Fitting a nanobody to an ArnR1-like winged helix-turn-helix domain

The chemical problem at this site was to cover a largely greasy helical surface while accommodating the charges around it. Leucines, phenylalanines and a tryptophan lay alongside lysines and an aspartate, and burying a charged group without a partner usually costs energy. The target was an ArnR1-like winged helix-turn-helix domain-containing protein from Aquificales, possibly just one domain of it, and the binder was a 122-residue nanobody. All structures and binding outcomes here were predicted by computation, and none came from an assay.

Target sequence: MEKVDKQINALILKFLDKMGNEGLTIAFIEGLLYDWHLFPDRHHLMNVNIRYLVNKHYIEPKSNHPILDDAMKFRITPKGKALLKKEFIDANIDLEI

Starting nanobody: QVQLQESGGGLVQPGGSLTLSCAASGYTSSIIIMGWFRQAPGKENEGVAAIIPEFGDTTYADSVKGRFTISRDNAKDTVYLRMNSLKPEDTAIYYCASKVLDSSGLRFSDYWGQGTQVTVSS

Computed backbone of the complex, before any changes:
Amino acid sequence: MEKVDKQINALILKFLDKMGNEGLTIAFIEGLLYDWHLFPDRHHLMNVNIRYLVNKHYIEPKSNHPILDDAMKFRITPKGKALLKKEFIDANIDLEI
Amino acid sequence: QVQLQESGGGLVQPGGSLTLSCAASGYTSSIIIMGWFRQAPGKENEGVAAIIPEFGDTTYADSVKGRFTISRDNAKDTVYLRMNSLKPEDTAIYYCASKVLDSSGLRFSDYWGQGTQVTVSS
């Protein structure tokens, strides 16, 4: 996984942690990162990043959502929060600040 | 509503340094990203550096990596661009910009400063 993807993974977790149970859509996260053009070609990378974070159980789809709004929202899991607190390490999540 | 005020521009010799400041006012708690763009004569706007003030994460254009540093002072709602090893090709109008979350929590608005001139010339 490229260094920029590791940074994007961390940012996704940080934004979702800020939103708590509200969660965010993938389109909202892409709007934050892509519109400033400081991250090259992010649309494909976001799909890779979201897939990785879901597969590792750091994020999950939000439940109890009306069909159109919440079916695409994600929220951070307790495992994802533990990663942000540096309780364990994932080489594909760059938490350097 | 957010207002951005740049300062610190000027004339400097090649190899010199400048620090730009961008002070934000208004509903600054809704600012999600702050950063710097620049526009040289006859060229398109290009992103220079950005910071996420809440988290401290930064990103830089390849052309300025290692020479420029963006930083923040959240107590003053201010970001800084420290520019070292300046080159003639860094000559541009530098704009501070912010991406602000609106009151609905679902949309972004972009706010821009007036720009400050940086000229690198012998």
């Amino acid at each position: 996984m490229e260094k920029v993807d590791k940074q994007i993974n961390a940012l996704i977790l940080k934004f979702l942690d800020k939103m708590g149970n509200e969660g965010l859509t993938i389109a909202f996260i892409e709007g934050l990162l892509y519109d400033w053009h400081l991250f090259p070609d992010r649309h494909h990378l976001m799909n890779v990043n979201i897939r990785y974070l879901v597969n590792k159980h750091y994020i999950e789809p939000k439940s109890n959502h009306p069909i159109l709004d919440d079916a695409m929202k994600f929220r951070i899991t307790p495992k994802g929060k533990a990663l942000l607190k540096k309780e364990f390490i994932d080489a594909n999540i760059d938490l350097e600040i | 509503q957010v207002q951005l005020q740049e300062s610190g521009g000027g004339l400097v010799q090649p190899g010199g340094s400048l620090t730009l400041s961008c002070a934000a006012s208004g509903y600054t708690s809704s600012i999600i990203i702050m950063g710097w763009f620049r526009q040289a004569p006859g060229k398109e706007n290009e992103g220079v550096a950005a910071i996420i003030p809440e988290f401290g994460d930064t990103t830089y254009a390849d052309s300025v990596k290692g020479r420029f540093t963006i930083s923040r002072d959240n107590a003053k709602d201010t970001v800084y661009l420290r520019m070292n090893s300046l080159k003639p090709e860094d000559t541009a109008i530098y704009y501070c910009a912010s991406k602000v979350l609106d009151s609905s929590g679902l949309r972004f608005s972009d706010y821009w400063g007036q720009g400050t001139q940086v000229t690198v010339s012998s």

Numbering runs sequentially along each chain and follows no antibody scheme. At the start, the binder's CDR2 faced target Leu11, Lys14, Phe15 and Lys18, while CDR3 faced Phe28, Leu32 and Asp35. Target Trp36 sat against binder Ile33, Phe37, Ala50, Ala97 and Lys99. Each design was made from the best one so far, the working design, and compared with it.

The first change, Asp57Thr in CDR2, left predicted affinity about where it was. Binder Asp57 had rested on target Leu11 and formed a salt bridge with Lys14. Threonine kept the Leu11 contact and gave up the bridge, which suggested that this ion pair contributed little overall, as is common for charges near solvent. The working design kept aspartate.

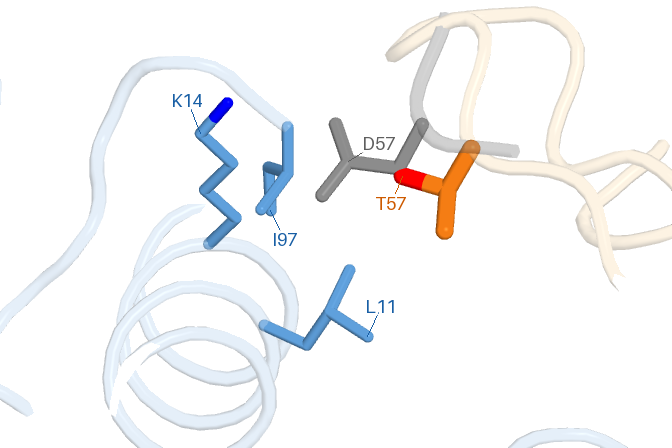
Asp57Thr beside target Leu11, Lys14 and Ile97, with the old side chain gray, the new one orange and target residues blue, as in all the close-ups. Here and below, any dashes link polar atoms that lie close in one sampled model; the text follows the consensus of the predictions, so the two can differ.

The Phe55Glu variant, also in CDR2, was predicted to be the weaker binder. Binder Phe55 had lain against target Lys14, Phe15 and Lys18, and the variant could not be placed reliably. An acid might seem a natural partner for two lysines, but their long hydrocarbon stems, together with Phe15, probably made this a better place for a ring.

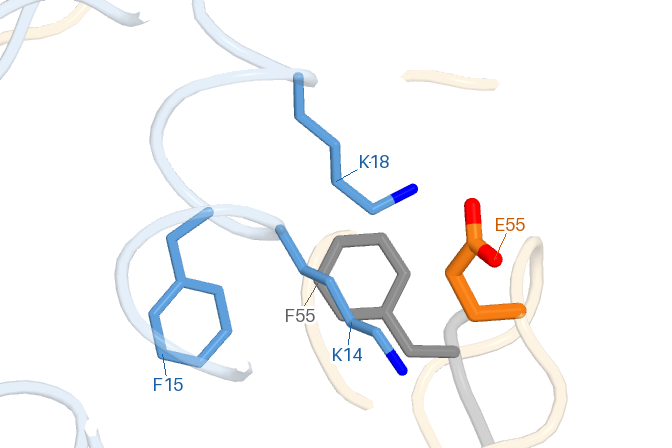
Phe55Glu with target Lys14, Phe15 and Lys18.

Introduced into the working design, Asp57Glu produced a loss in predicted binding. It kept the negative charge facing target Lys14 and added one methylene, yet no trustworthy complex emerged. Since neutral threonine had been tolerated, the extra length beside target Leu11 may have mattered more than charge, though the contacts could not settle that.

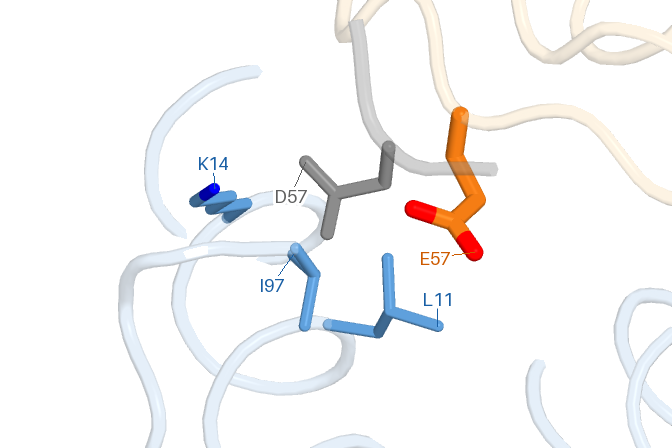
Asp57Glu with target Leu11, Lys14 and Ile97.

In the Ala50Met variant, the binder's modelled hold on the target was stronger. Alanine at this CDR2 position had touched only target Trp36, whereas methionine also reached Leu38 in the adjoining loop. A longer, flexible nonpolar side chain plausibly filled space that a methyl group had left open. Met50 became part of the working design.

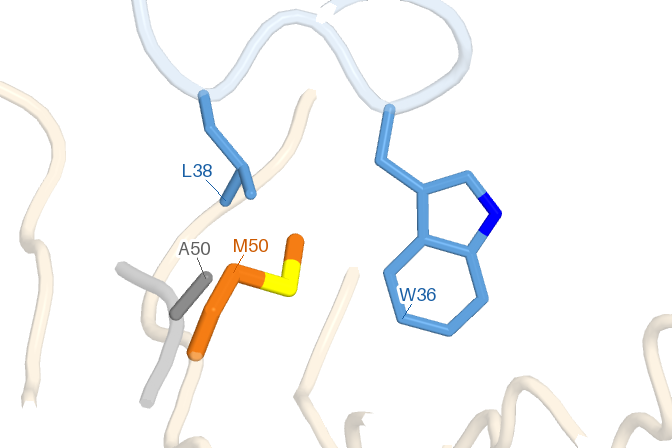
Ala50Met with target Trp36 and Leu38.

The binder bearing Ile52Leu underperformed the working design in the predictions. Ile52, in CDR2, had been lying against target Phe15, and with leucine the binding arrangement became uncertain. The two side chains are equally large and similarly greasy, so the likely issue was shape, with the branch moved one carbon farther from the backbone.

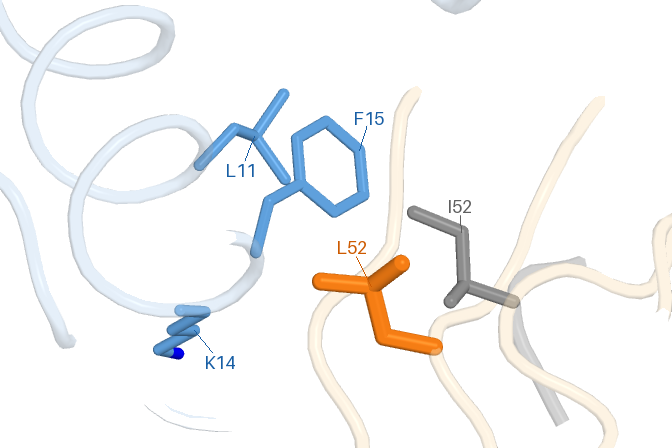
Ile52Leu with target Leu11, Lys14 and Phe15.

After Phe55Leu, the binder was expected to bind far more loosely. In the working design, Phe55 contacted target Lys14 and Phe15, and the leucine variant yielded no dependable model of the complex. Taken with the glutamate result, this suggested that nonpolar character was insufficient here and that the broad, flat aromatic face mattered.

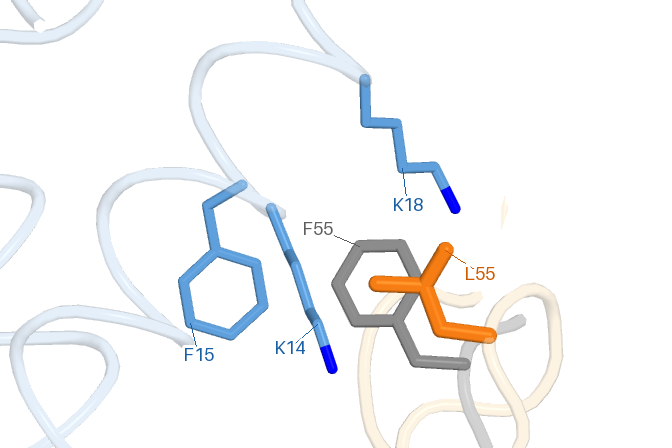
Phe55Leu with target Lys14, Phe15 and Lys18.

With Ile33Arg, predicted affinity fell sharply from that of the working design. This CDR1 isoleucine had nestled against target Leu32 and Trp36, in the middle of the greasy surface. The variant had no convincing placement, presumably because a long, charged side chain was hard to accommodate there without an acidic partner.

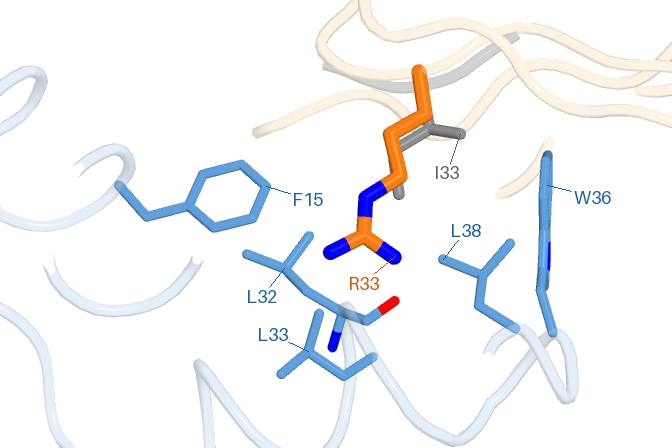
Ile33Arg, overlaid on the earlier design's pose, with target Phe15, Leu32, Leu33, Trp36 and Leu38.

The Ile32Thr + Asp57Ile + Phe108Thr variant was computed to be much the weaker binder. Binder Ile32 in CDR1 had touched target Leu32, Phe108 in CDR3 had covered Phe28, Gly31 and Leu32, and Asp57 had paired with Lys14. No reliable complex remained to inspect. Two smaller, more polar side chains around target Leu32 could have weakened the packing, but the three changes could not be judged separately.

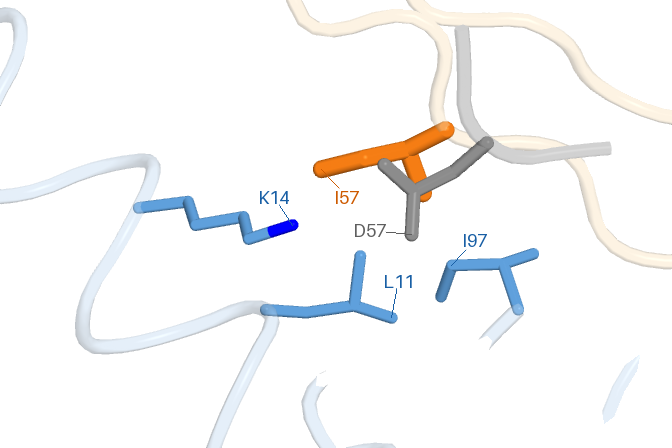
Asp57Ile with target Leu11, Lys14 and Ile97.

Introducing Asp57Asn + Lys99Ala + Arg107Lys produced a large loss in predicted binding. Binder Lys99, in CDR3, had lain along target Leu32 and Trp36 while forming a salt bridge with Asp35, whereas Arg107 only grazed Phe28. The changes removed the charges needed for that bridge and for the one to target Lys14, and the binder's position became unclear. Given the tolerance of Asp57Thr, Lys99Ala was a reasonable suspect, but it was never tested alone.

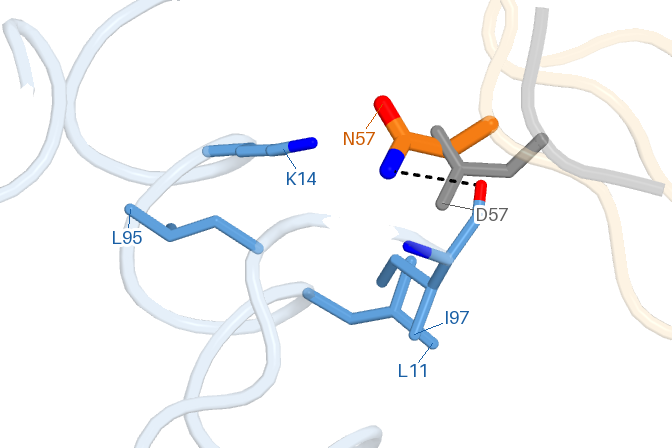
Asp57Asn with target Leu11, Lys14, Leu95 and Ile97.

In the Ile52Arg variant, the predicted hold on the target was far weaker. The change replaced a nonpolar contact on target Phe15 with a positive charge near Lys14, and the resulting model was too uncertain to read. The cost of burying that charge and repulsion from the lysine were both plausible causes.

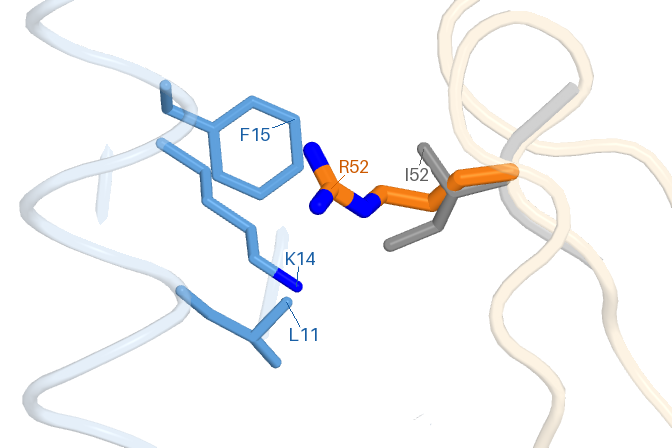
Ile52Arg, overlaid on the earlier design's pose, with target Leu11, Lys14 and Phe15.

The binder bearing Met50Phe was predicted to perform like the working design. The ring touched target Trp36 and Leu38, just as methionine had. This position apparently accepted either large nonpolar side chain, with no extra reward for aromaticity. Methionine stayed.

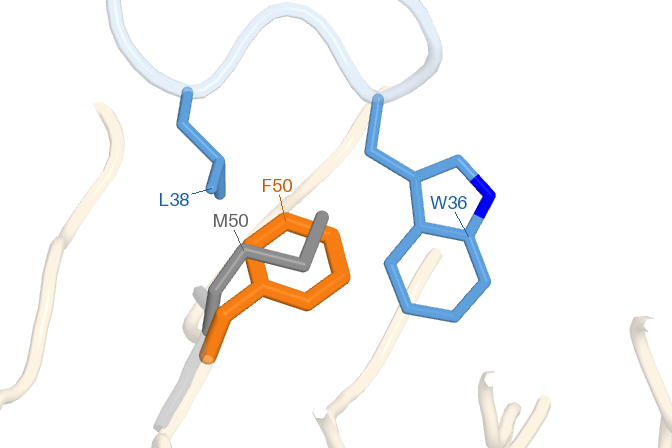
Met50Phe with target Trp36 and Leu38.

After Ile33Thr + Gly35Ser + Leu101Arg, the binder was expected to bind much more loosely. In CDR1, Ile33 had contacted target Leu32 and Trp36, and Gly35 had just brushed Trp36. In CDR3, Leu101 had rested on target Met19 and Phe28. All three changes brought polar groups toward nonpolar surface, which may explain why no credible complex formed, although individual blame could not be assigned.

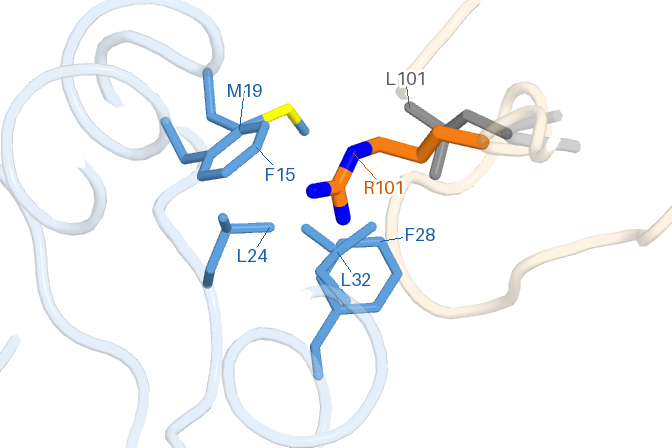
Leu101Arg, overlaid on the earlier design's pose, with target Phe15, Met19, Leu24, Phe28 and Leu32.

With Ile52Arg + Ala97Leu + Leu106Ile, computed affinity dropped far below that of the working design. Binder Ile52 had contacted target Phe15, while in CDR3 Ala97 sat against Trp36 and Leu106 skimmed Phe28 and Lys73. The variant could not be positioned with confidence. Ile52Arg had already caused a large loss alone, so this design revealed little about the other two changes.

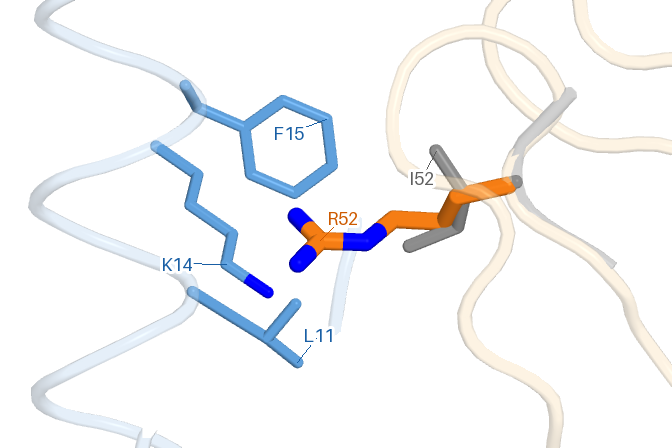
Ile52Arg, overlaid on the earlier design's pose, with target Leu11, Lys14 and Phe15.

The Thr59Phe variant was predicted to be by far the stronger binder. Threonine at this CDR2 position had touched only target Leu38. Phenylalanine traded that contact for Gln7, Leu11 and Phe39, spanning a helix and a loop of the target. Elsewhere, binder Phe55 gained contact with target Leu11, and binder Lys99 with Asp35. The ring seemed to fill an underused, mostly nonpolar patch, and Phe59 joined Met50 in the working design.

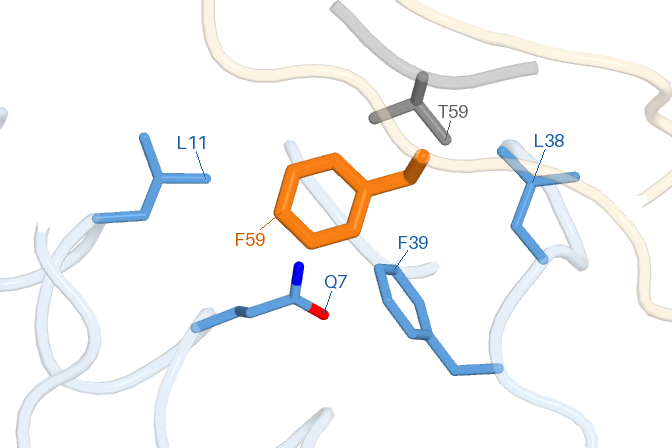
Thr59Phe with target Gln7, Leu11, Leu38 and Phe39.

Introduced together, Ile52Tyr + Glu54Trp + Phe108Leu produced a gain in predicted binding. Tyr52 kept the isoleucine's contacts with target Leu11 and Phe15 and added a hydrogen bond to the backbone of Leu32. Trp54, also in CDR2, gave up the glutamate's salt bridge to target Lys18 but lay against both that lysine and Phe15. Leu108 retained target Phe28 and Leu32 and added Gly31.

Around them, binder Phe55 picked up target Lys18, and binder Lys99 shifted from Leu32 to Gly31. Wider aromatic coverage and the new hydrogen bond could both have helped, but no change was isolated. All three entered the working design.

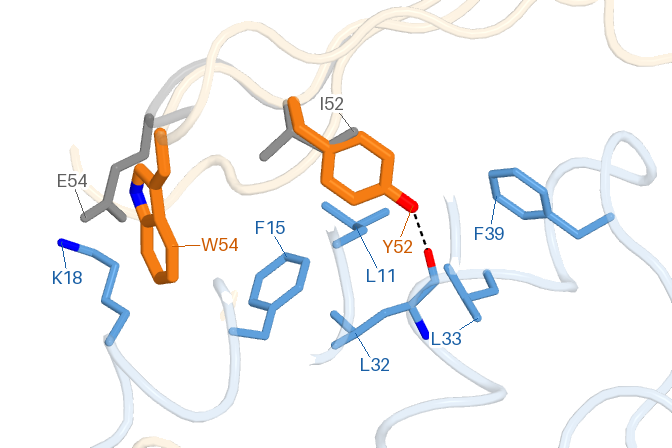
Ile52Tyr + Glu54Trp with target Leu11, Phe15, Lys18, Leu32, Leu33 and Phe39.

In the Leu108Gly variant, the binder's computed hold was much weaker. Leucine had covered target Phe28, Gly31 and Leu32, whereas glycine scarcely reached Phe28. Binder Phe55, Phe59 and Lys99 also lost their respective contacts with target Leu11, Gln7 and Gly31. Removing the side chain probably left a gap and loosened CDR3, unsettling the wider interface. Leu108 was kept.

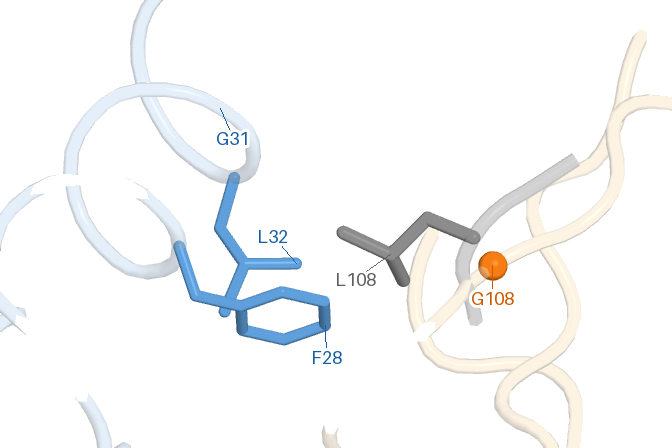
Leu108Gly with target Phe28, Gly31 and Leu32.

The best design overall carried Ala50Met + Ile52Tyr + Glu54Trp + Thr59Phe + Phe108Leu. It was predicted to bind far better than the starting nanobody, with a confidently modelled interface.

Final nanobody: QVQLQESGGGLVQPGGSLTLSCAASGYTSSIIIMGWFRQAPGKENEGVAMIYPWFGDTFYADSVKGRFTISRDNAKDTVYLRMNSLKPEDTAIYYCASKVLDSSGLRLSDYWGQGTQVTVSS

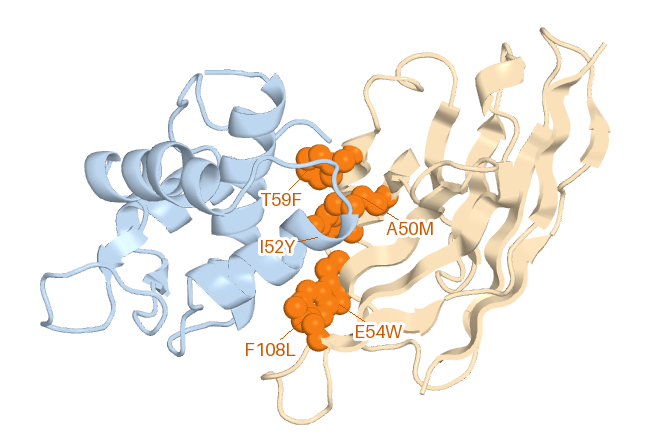
The whole final complex, with the target pale blue, the binder pale orange and the side chains that differ from the start shown as orange spheres.

What the predictions favored was broad nonpolar coverage, especially from CDR2. The clearest gains came from phenylalanine at binder position 59, which finally touched target Val4, Gln7, Leu11 and Phe39, and from a large nonpolar residue at 50, against Trp36 and Leu38. Target Phe15 and its neighboring lysines were best served by Phe55, with Tyr52 and Trp54 supported only as part of a combined change. Around target Phe28, Leu32 and Trp36, the models favored keeping Ile33 and Leu101 and a substantial hydrophobic side chain, leucine or phenylalanine, at 108.

Charge pairing appeared less decisive. Binder position 57 accepted aspartate or threonine, and Lys99 kept its bridge to target Asp35, although its separate value was untested, as was the effect of binder Asp110 lying near that same acid. The predictions argued against arginine at 33 or 52, leucine at 52 or 55, glutamate at 55 or 57, and glycine at 108. Even seemingly conservative swaps could cost predicted affinity, so each side chain needed a suitable shape as well as suitable chemistry.